Designing a minibinder against GINS protein PSF3

How can a small protein cover an oily patch of helices while also satisfying the charged and polar groups around it? That is the problem posed by this site on the DNA replication complex GINS protein PSF3 from Chytriomycetaceae. All structures and binding effects here come from computation, not measurement.

Target: MTDKFWDIDDVLAEQQKIPCFVSLDIPGYGFLDGNSSENLAKNTRVEMPFWLVYPMTVADSVEIEIPACFSKRVTDDLSTSAKSVNLNGLCPCFFYFGIKFVNLIEGIALGKVLAEAFSERLAEIMRYSQSGRSYSKFISFLDDTEKQIFQIGRESAHLMQMWSNGLCNNDKIQAARVLKKTNVKM

Starting binder: SEADRAFFFQARDFPTQNLSPELQGKFLYKVWKLARKLKGEENAFVRGLKDFMRENLSDYVPEEMFHN

Computed backbone of the complex, before any changes:
Amino acid sequence: MTDKFWDIDDVLAEQQKIPCFVSLDIPGYGFLDGNSSENLAKNTRVEMPFWLVYPMTVADSVEIEIPACFSKRVTDDLSTSAKSVNLNGLCPCFFYFGIKFVNLIEGIALGKVLAEAFSERLAEIMRYSQSGRSYSKFISFLDDTEKQIFQIGRESAHLMQMWSNGLCNNDKIQAARVLKKTNVKM
Amino acid sequence: SEADRAFFFQARDFPTQNLSPELQGKFLYKVWKLARKLKGEENAFVRGLKDFMRENLSDYVPEEMFHN
């Protein structure tokens, strides 16, 4: 049995819109331009979801343009200080959409920017999730995947705090504290 | 690279006073899944995470991640 798991991050990335320029009339697709006509006219600019853009590009029916979330301004900002960029505001599924877009255009330079940005932001995610302080502005800048990673880190920090404070009903609270110290020795 | 290896150790040790291998596996798998697509299978950070999860967290991460 093939269990085709629907990855919500992947599904949301597939729905992201890509600006396109129509190279020839496309029968039956006029609804993409808000037009009641059945056809999408040649030389029309439309935004299409990624899952539609790929086959249209293969058929040479459209020419794609760079989405605003991957503009030069955004990539320059990411290269300067990746942690300071509000990715959620640009695209809630920024990294997964970015991977798909890089693969679509074979954008090696963009791919490198995204990889380096993720590494820099991951370091901050790890640091903030262990903090006892609220960093609500930084958290609001995270895309959906980064928020999920942060939340798992917070769950781990919360569990550690409960064990340290004796709030877990665990016969090994004293042993856990000893193990924590001996793990440092190991 | 040395930077990727150092970052691997930081990520490996991060969530993780080893009080919950379930949370450790959940965290590292989520990180690995995205990092693999961004950095490639052969990146030292990506390989390090995969090898660590195979050796230490195999019961807490999806088995299909180890298929090649």

Each round alters the current lead, initially this 68-residue design. Substituted residues belong to the binder, and the partners they touch belong to the target.

1. Q: L19 rests on target M160 and W163, F27 on M126, I149, I152 and G153, and K39 hydrogen-bonds to S119. Which way does predicted binding move with L19F, F27Y and K39L? A: Sharply downward. The binder shifts: F19 moves to M126, G153 and S156, Y27 loses G153, and L39 only grazes A115. Disturbed packing and the lost hydrogen bond may both contribute.

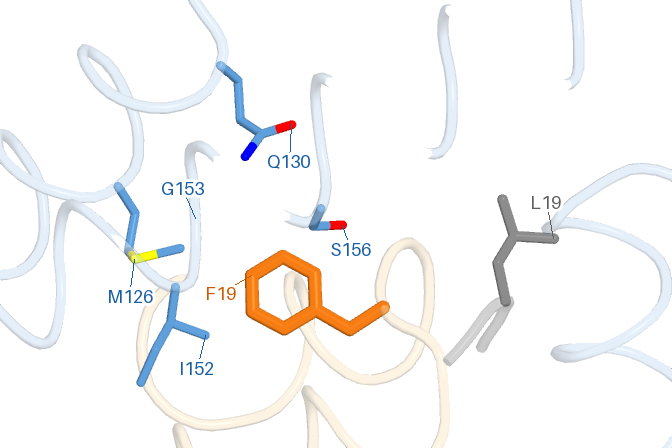
L19F near target M126, G153 and S156, with the old binder laid onto the new pose (old side chain gray, new orange, target blue). Each close-up shows one of several predicted models, with close polar atoms joined by dashes; the text counts only contacts that most of the models share.

2. Q: F7 contacts target S119, L122, A123 and M126, A11 brushes M126, and L38 nestles among F95, I99, L114, A115 and F118. Which is predicted to bind more tightly, the current lead or its F7Y, A11G, L38A variant? A: The current lead, by far. The variant cannot be placed reliably. Alanine probably underfills the pocket and glycine may loosen the first helix, but neither is tested alone.

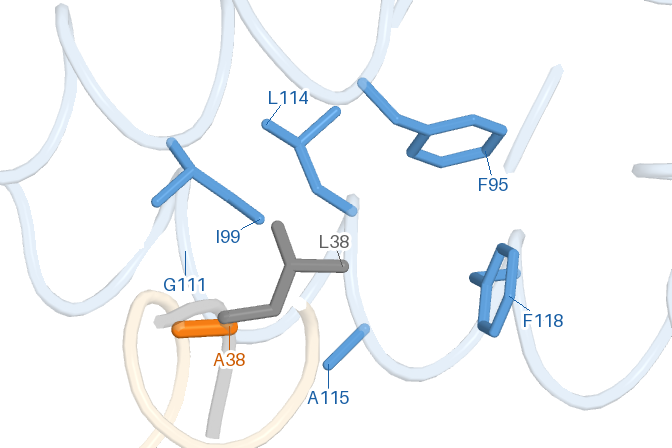
L38A with target F95, I99, L114, A115 and F118.

3. Q: K30 forms a salt bridge with target D9 and a hydrogen bond with Q148, V31 touches L122 and I149, and L34 sits against F95, Y96, F118 and T145. With K30D, V31P and L34F, is the modelled complex more or less stable? A: Much less stable, with no dependable binding mode. Charge reversal near D9, proline within a helix and a crowding ring are all plausible causes.

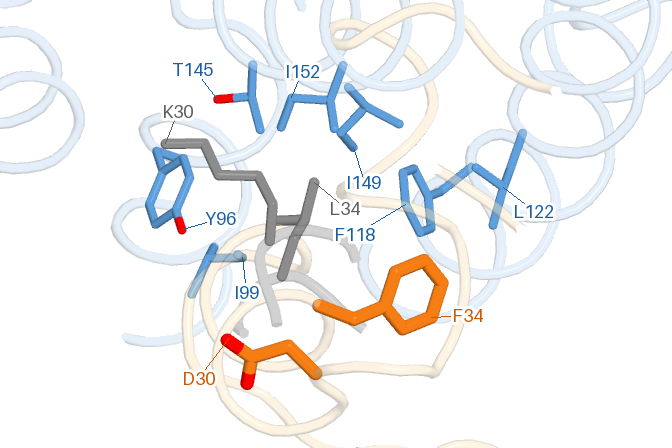
L34F and K30D near target Y96, F118 and I149, overlaid on the earlier design's pose.

4. Q: F14 lies on target M126, Q130 and G153, K26 on I152, and K30 engages D9, Q148 and I149. Do F14G, K26N and K30A help or harm predicted binding? A: They harm it greatly. G14 loses contact, N26 and A30 scarcely reach the target, and the shifted binder loses its K33 salt bridge to target D7. The smaller side chains likely give up too much packing and charge pairing.

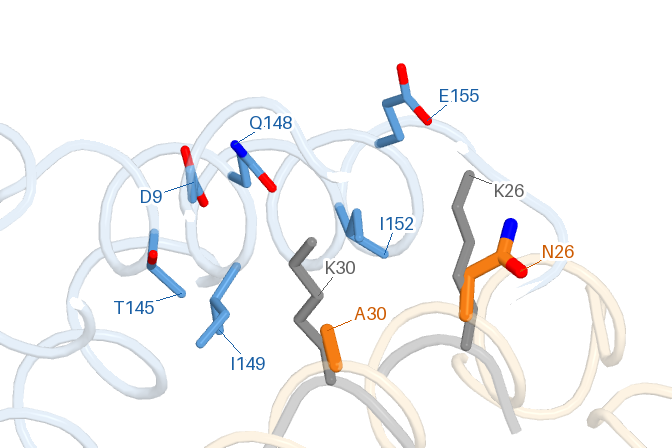
K30A and K26N with target D9, Q148, I149 and I152.

5. Q: F7 covers target L122 and its neighbors, F9 has no lasting partner, and V31 meets L122 and I149. Where do F7K, F9K and V31I send predicted binding? A: Far downward, and no convincing complex emerges. A charge on the oily patch or extra bulk at position 31 could be responsible.

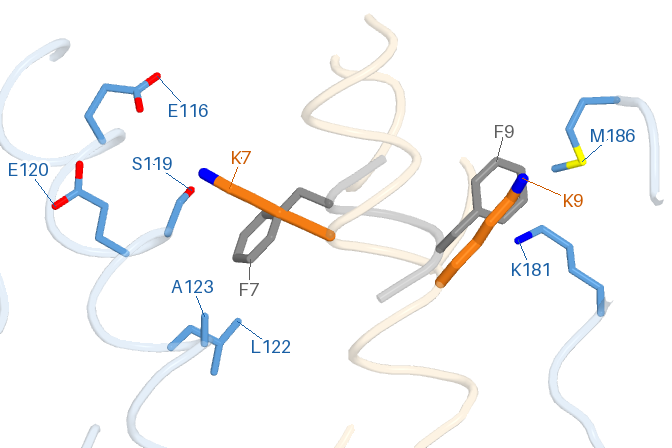
F7K and F9K with target S119, L122 and A123.

6. Q: L34 fits against target F95, Y96, F118 and T145. Is the L34K variant or the current lead expected to bind more tightly? A: The current lead, by a wide margin. This lone substitution leaves the binder without a trustworthy placement, probably because burying lysine's charge among aromatic rings is costly.

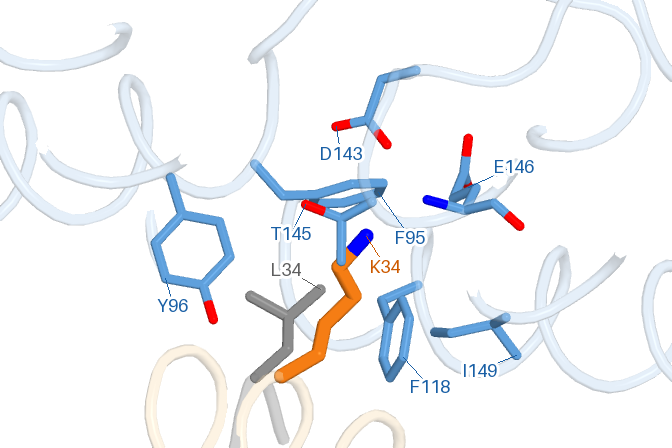
L34K near target F95, Y96 and F118, overlaid on the earlier design's pose.

7. Q: P15 has no stable contact, Q17 skims target M160, and F27 lies over M126, I149, I152 and G153. How do P15E, Q17A and F27L affect computed stability? A: The complex is about equally stable, and the current lead stays. The binder shifts, E15 skims M160 and A17 loses touch. L27 retains M126, I149 and I152, suggesting that a nonpolar side chain can serve here without a ring.

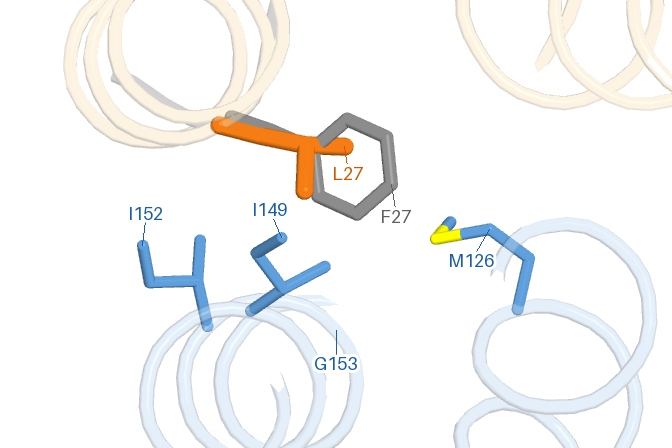
F27L with target M126, I149, I152 and G153.

8. Q: N56, in the binder's fourth helix, makes no steady contact with the target. Does N56D help or harm predicted binding? A: It helps, and joins the current lead. D56 also has no partner, and binder F14 loses target G153, so the contacts do not explain the gain.

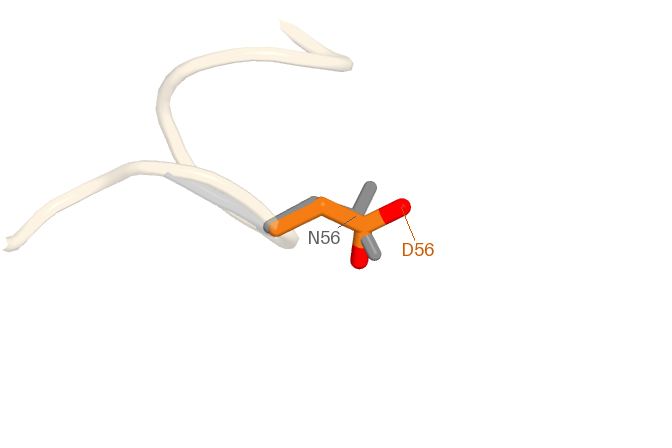
N56D, with the old binder laid onto the new pose and no target residue near enough to draw.

9. Q: E2 and E42 lack regular partners, while A11 brushes target M126. Which direction does predicted binding take with E2D, A11V and E42D? A: Upward, and all three carry forward. Neither aspartate engages the target. V11 now packs against M126 as binder F7 and Q10 leave it, and V31 gains target F118. Valine's larger nonpolar surface may help, though its contribution is not isolated.

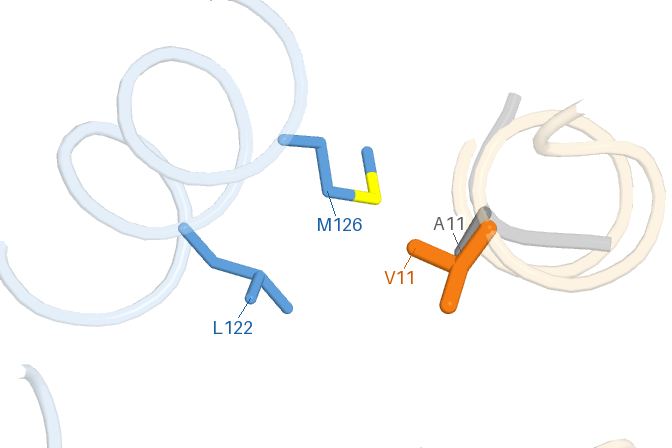
A11V with target L122 and M126.

10. Q: F27 covers target M126, I149, I152 and G153, K33 forms salt bridges with D7 and D9, and R36 with D3. Does the prediction favor the current lead or its F27E, K33N, R36Q variant? A: The current lead, overwhelmingly. The variant has no reliable docked position, plausibly because it puts an acid on a hydrophobic surface while removing the charges that complement the aspartates.

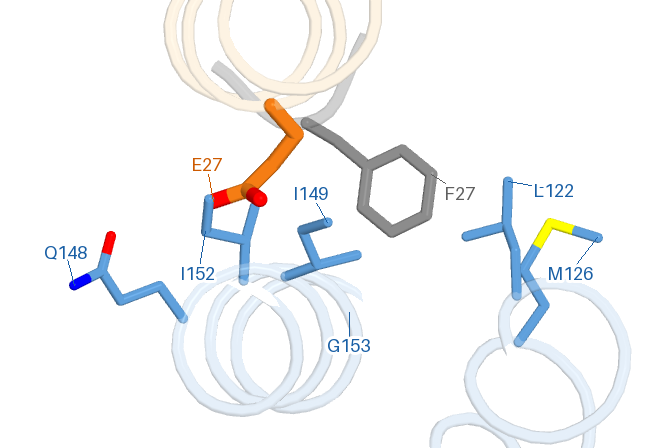
F27E near target M126, I149 and I152, overlaid on the earlier design's pose.

11. Q: N18, in the second helix, has no consistent partner. Would N18K make the modelled complex more or less stable? A: About equally stable, so it is not kept. K18 reaches target T182, a peripheral contact that apparently adds little.

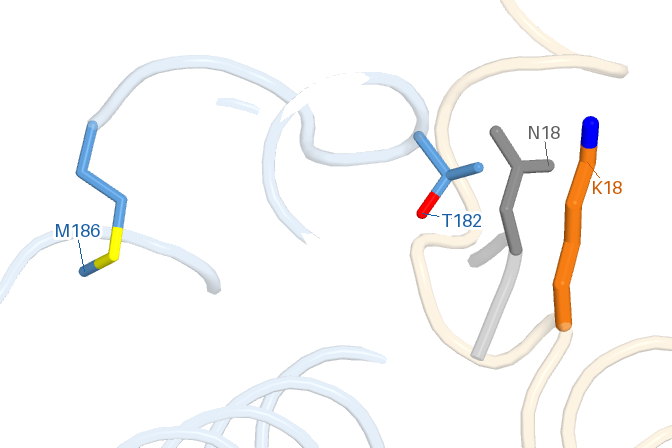
N18K with target T182 and M186.

12. Q: F7 touches target S119 and L122, L23 rests on E155 and S156, and K33 pairs with D7 and D9. Do F7Y, L23D and K33Q help or harm predicted binding? A: They harm it. In the shifted complex, Y7 hydrogen-bonds to the backbone of S119 and A123, but D23 has only glancing contacts and Q33 just grazes Y96. The new bonds seemingly cannot repay the lost packing and salt bridges.

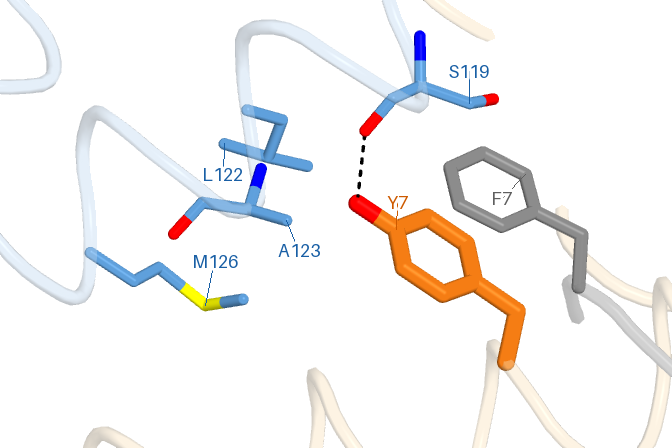
F7Y with target S119, L122, A123 and M126.

13. Q: F7 lies against target S119 and L122, L23 against E155 and S156, and K37 against Y96 and I99. Which way does computed binding go with F7Q, L23Q and K37N? A: Downward. The binder shifts, Q7 hydrogen-bonds to S119 and Q23 to E155, and N37 keeps only I99. Polar contacts likely compensate poorly for lost packing on L122 and Y96.

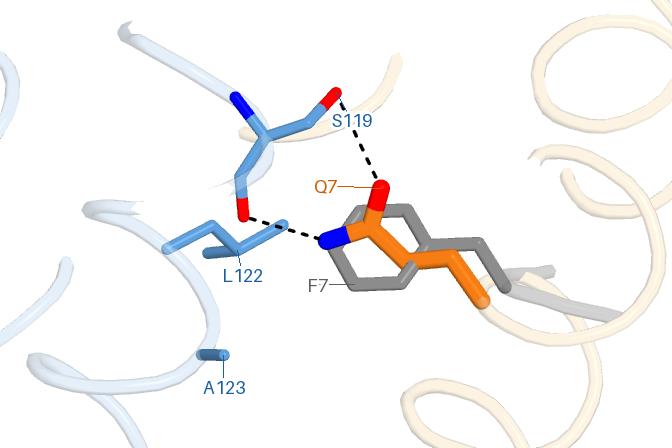
F7Q with target S119, L122 and A123.

14. Q: F9 and P15 have no lasting contacts, and K39 hydrogen-bonds to target S119. Which is expected to bind more tightly, the F9K, P15A, K39M variant or the current lead? A: Neither, so the lead stands. The binder shifts, K9 and A15 remain unpartnered, and M39 settles on A115. The hydrogen bond appears replaceable, and F9K looks an unlikely cause of round 5's drop.

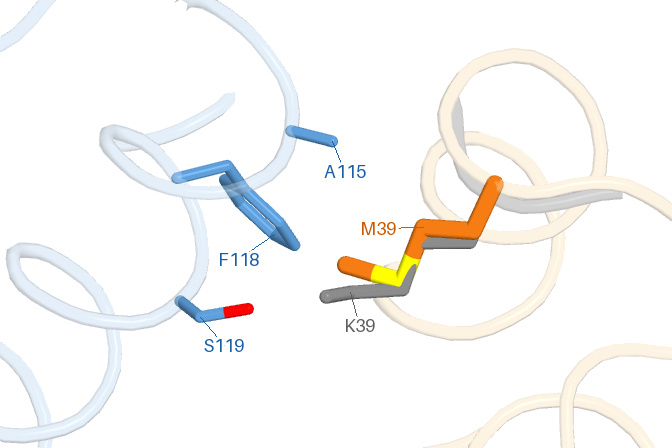
K39M with target A115, F118 and S119.

15. Q: F14 contacts target M126 and Q130, N18 has no fixed partner, and F45 skims L122. With F14L, N18V and F45L, is the predicted complex more or less stable? A: About equally stable, and none is adopted. V18 brushes R177 and L45 loses contact. L14 keeps M126 and Q130, so leucine seems to supply enough nonpolar bulk.

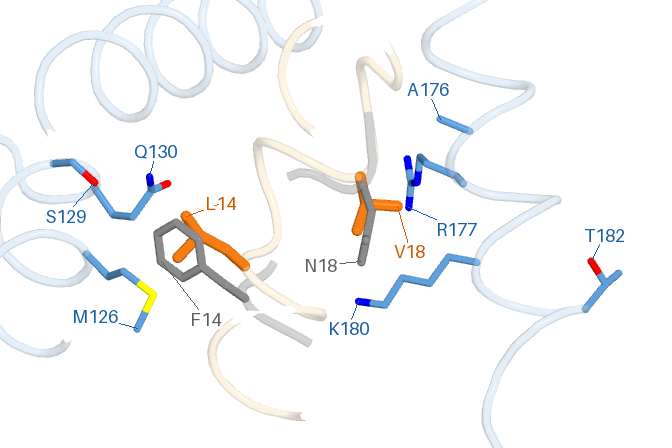
F14L and N18V with target M126, Q130 and R177.

16. Q: K37 lies along target Y96 and I99. Does K37R help or harm predicted binding? A: Neither, really, and lysine stays. R37 keeps I99 and gains a salt bridge to D10, but loses Y96 and approaches positively charged K100. These effects may cancel.

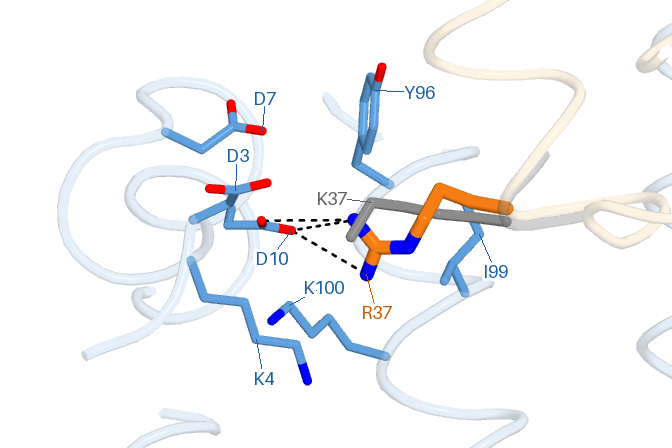
K37R with target D10, Y96, I99 and K100.

The best design comes from round 9 and carries E2D, A11V, E42D and N56D. It is predicted to bind far better than the start, with a confidently modelled interface.

Final binder: SDADRAFFFQVRDFPTQNLSPELQGKFLYKVWKLARKLKGEDNAFVRGLKDFMREDLSDYVPEEMFHN

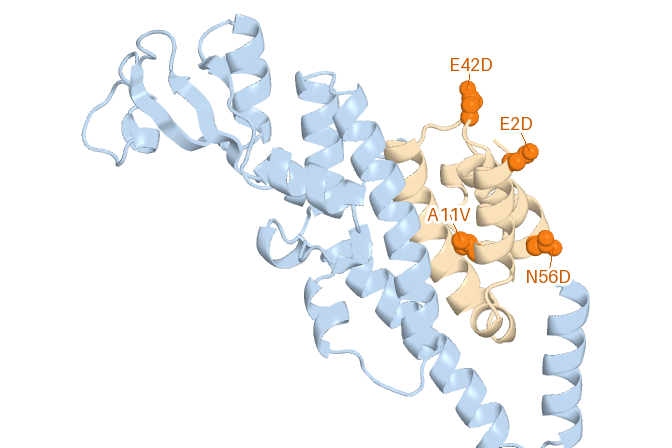
The final complex, target pale blue and binder pale orange, with side chains that differ from the start as orange spheres.

For this target, the predictions favor a hydrophobic face on the binder's third helix: L34 and L38 against target F95 and F118, V31 against L122 and I149, and F27 over M126 and I152. Nonpolar binder residues 7, 11, 14, 19 and 23 extend that face, and leucine appears acceptable at 14 and 27. At the edge, they favor binder K33 and R36 facing target D3, D7 and D9, K30 beside Q148, and a long basic side chain at 37. Aspartate at 56 is favored for reasons the contacts leave open.

The clearest thing to avoid is lysine at binder position 34. On the weaker evidence of combined substitutions, the predictions also disfavor charges at 7 or 27, proline at 31, shrinking 14 or 38 drastically, removing the basic edge, and exchanging packing at 7 and 23 for polar groups.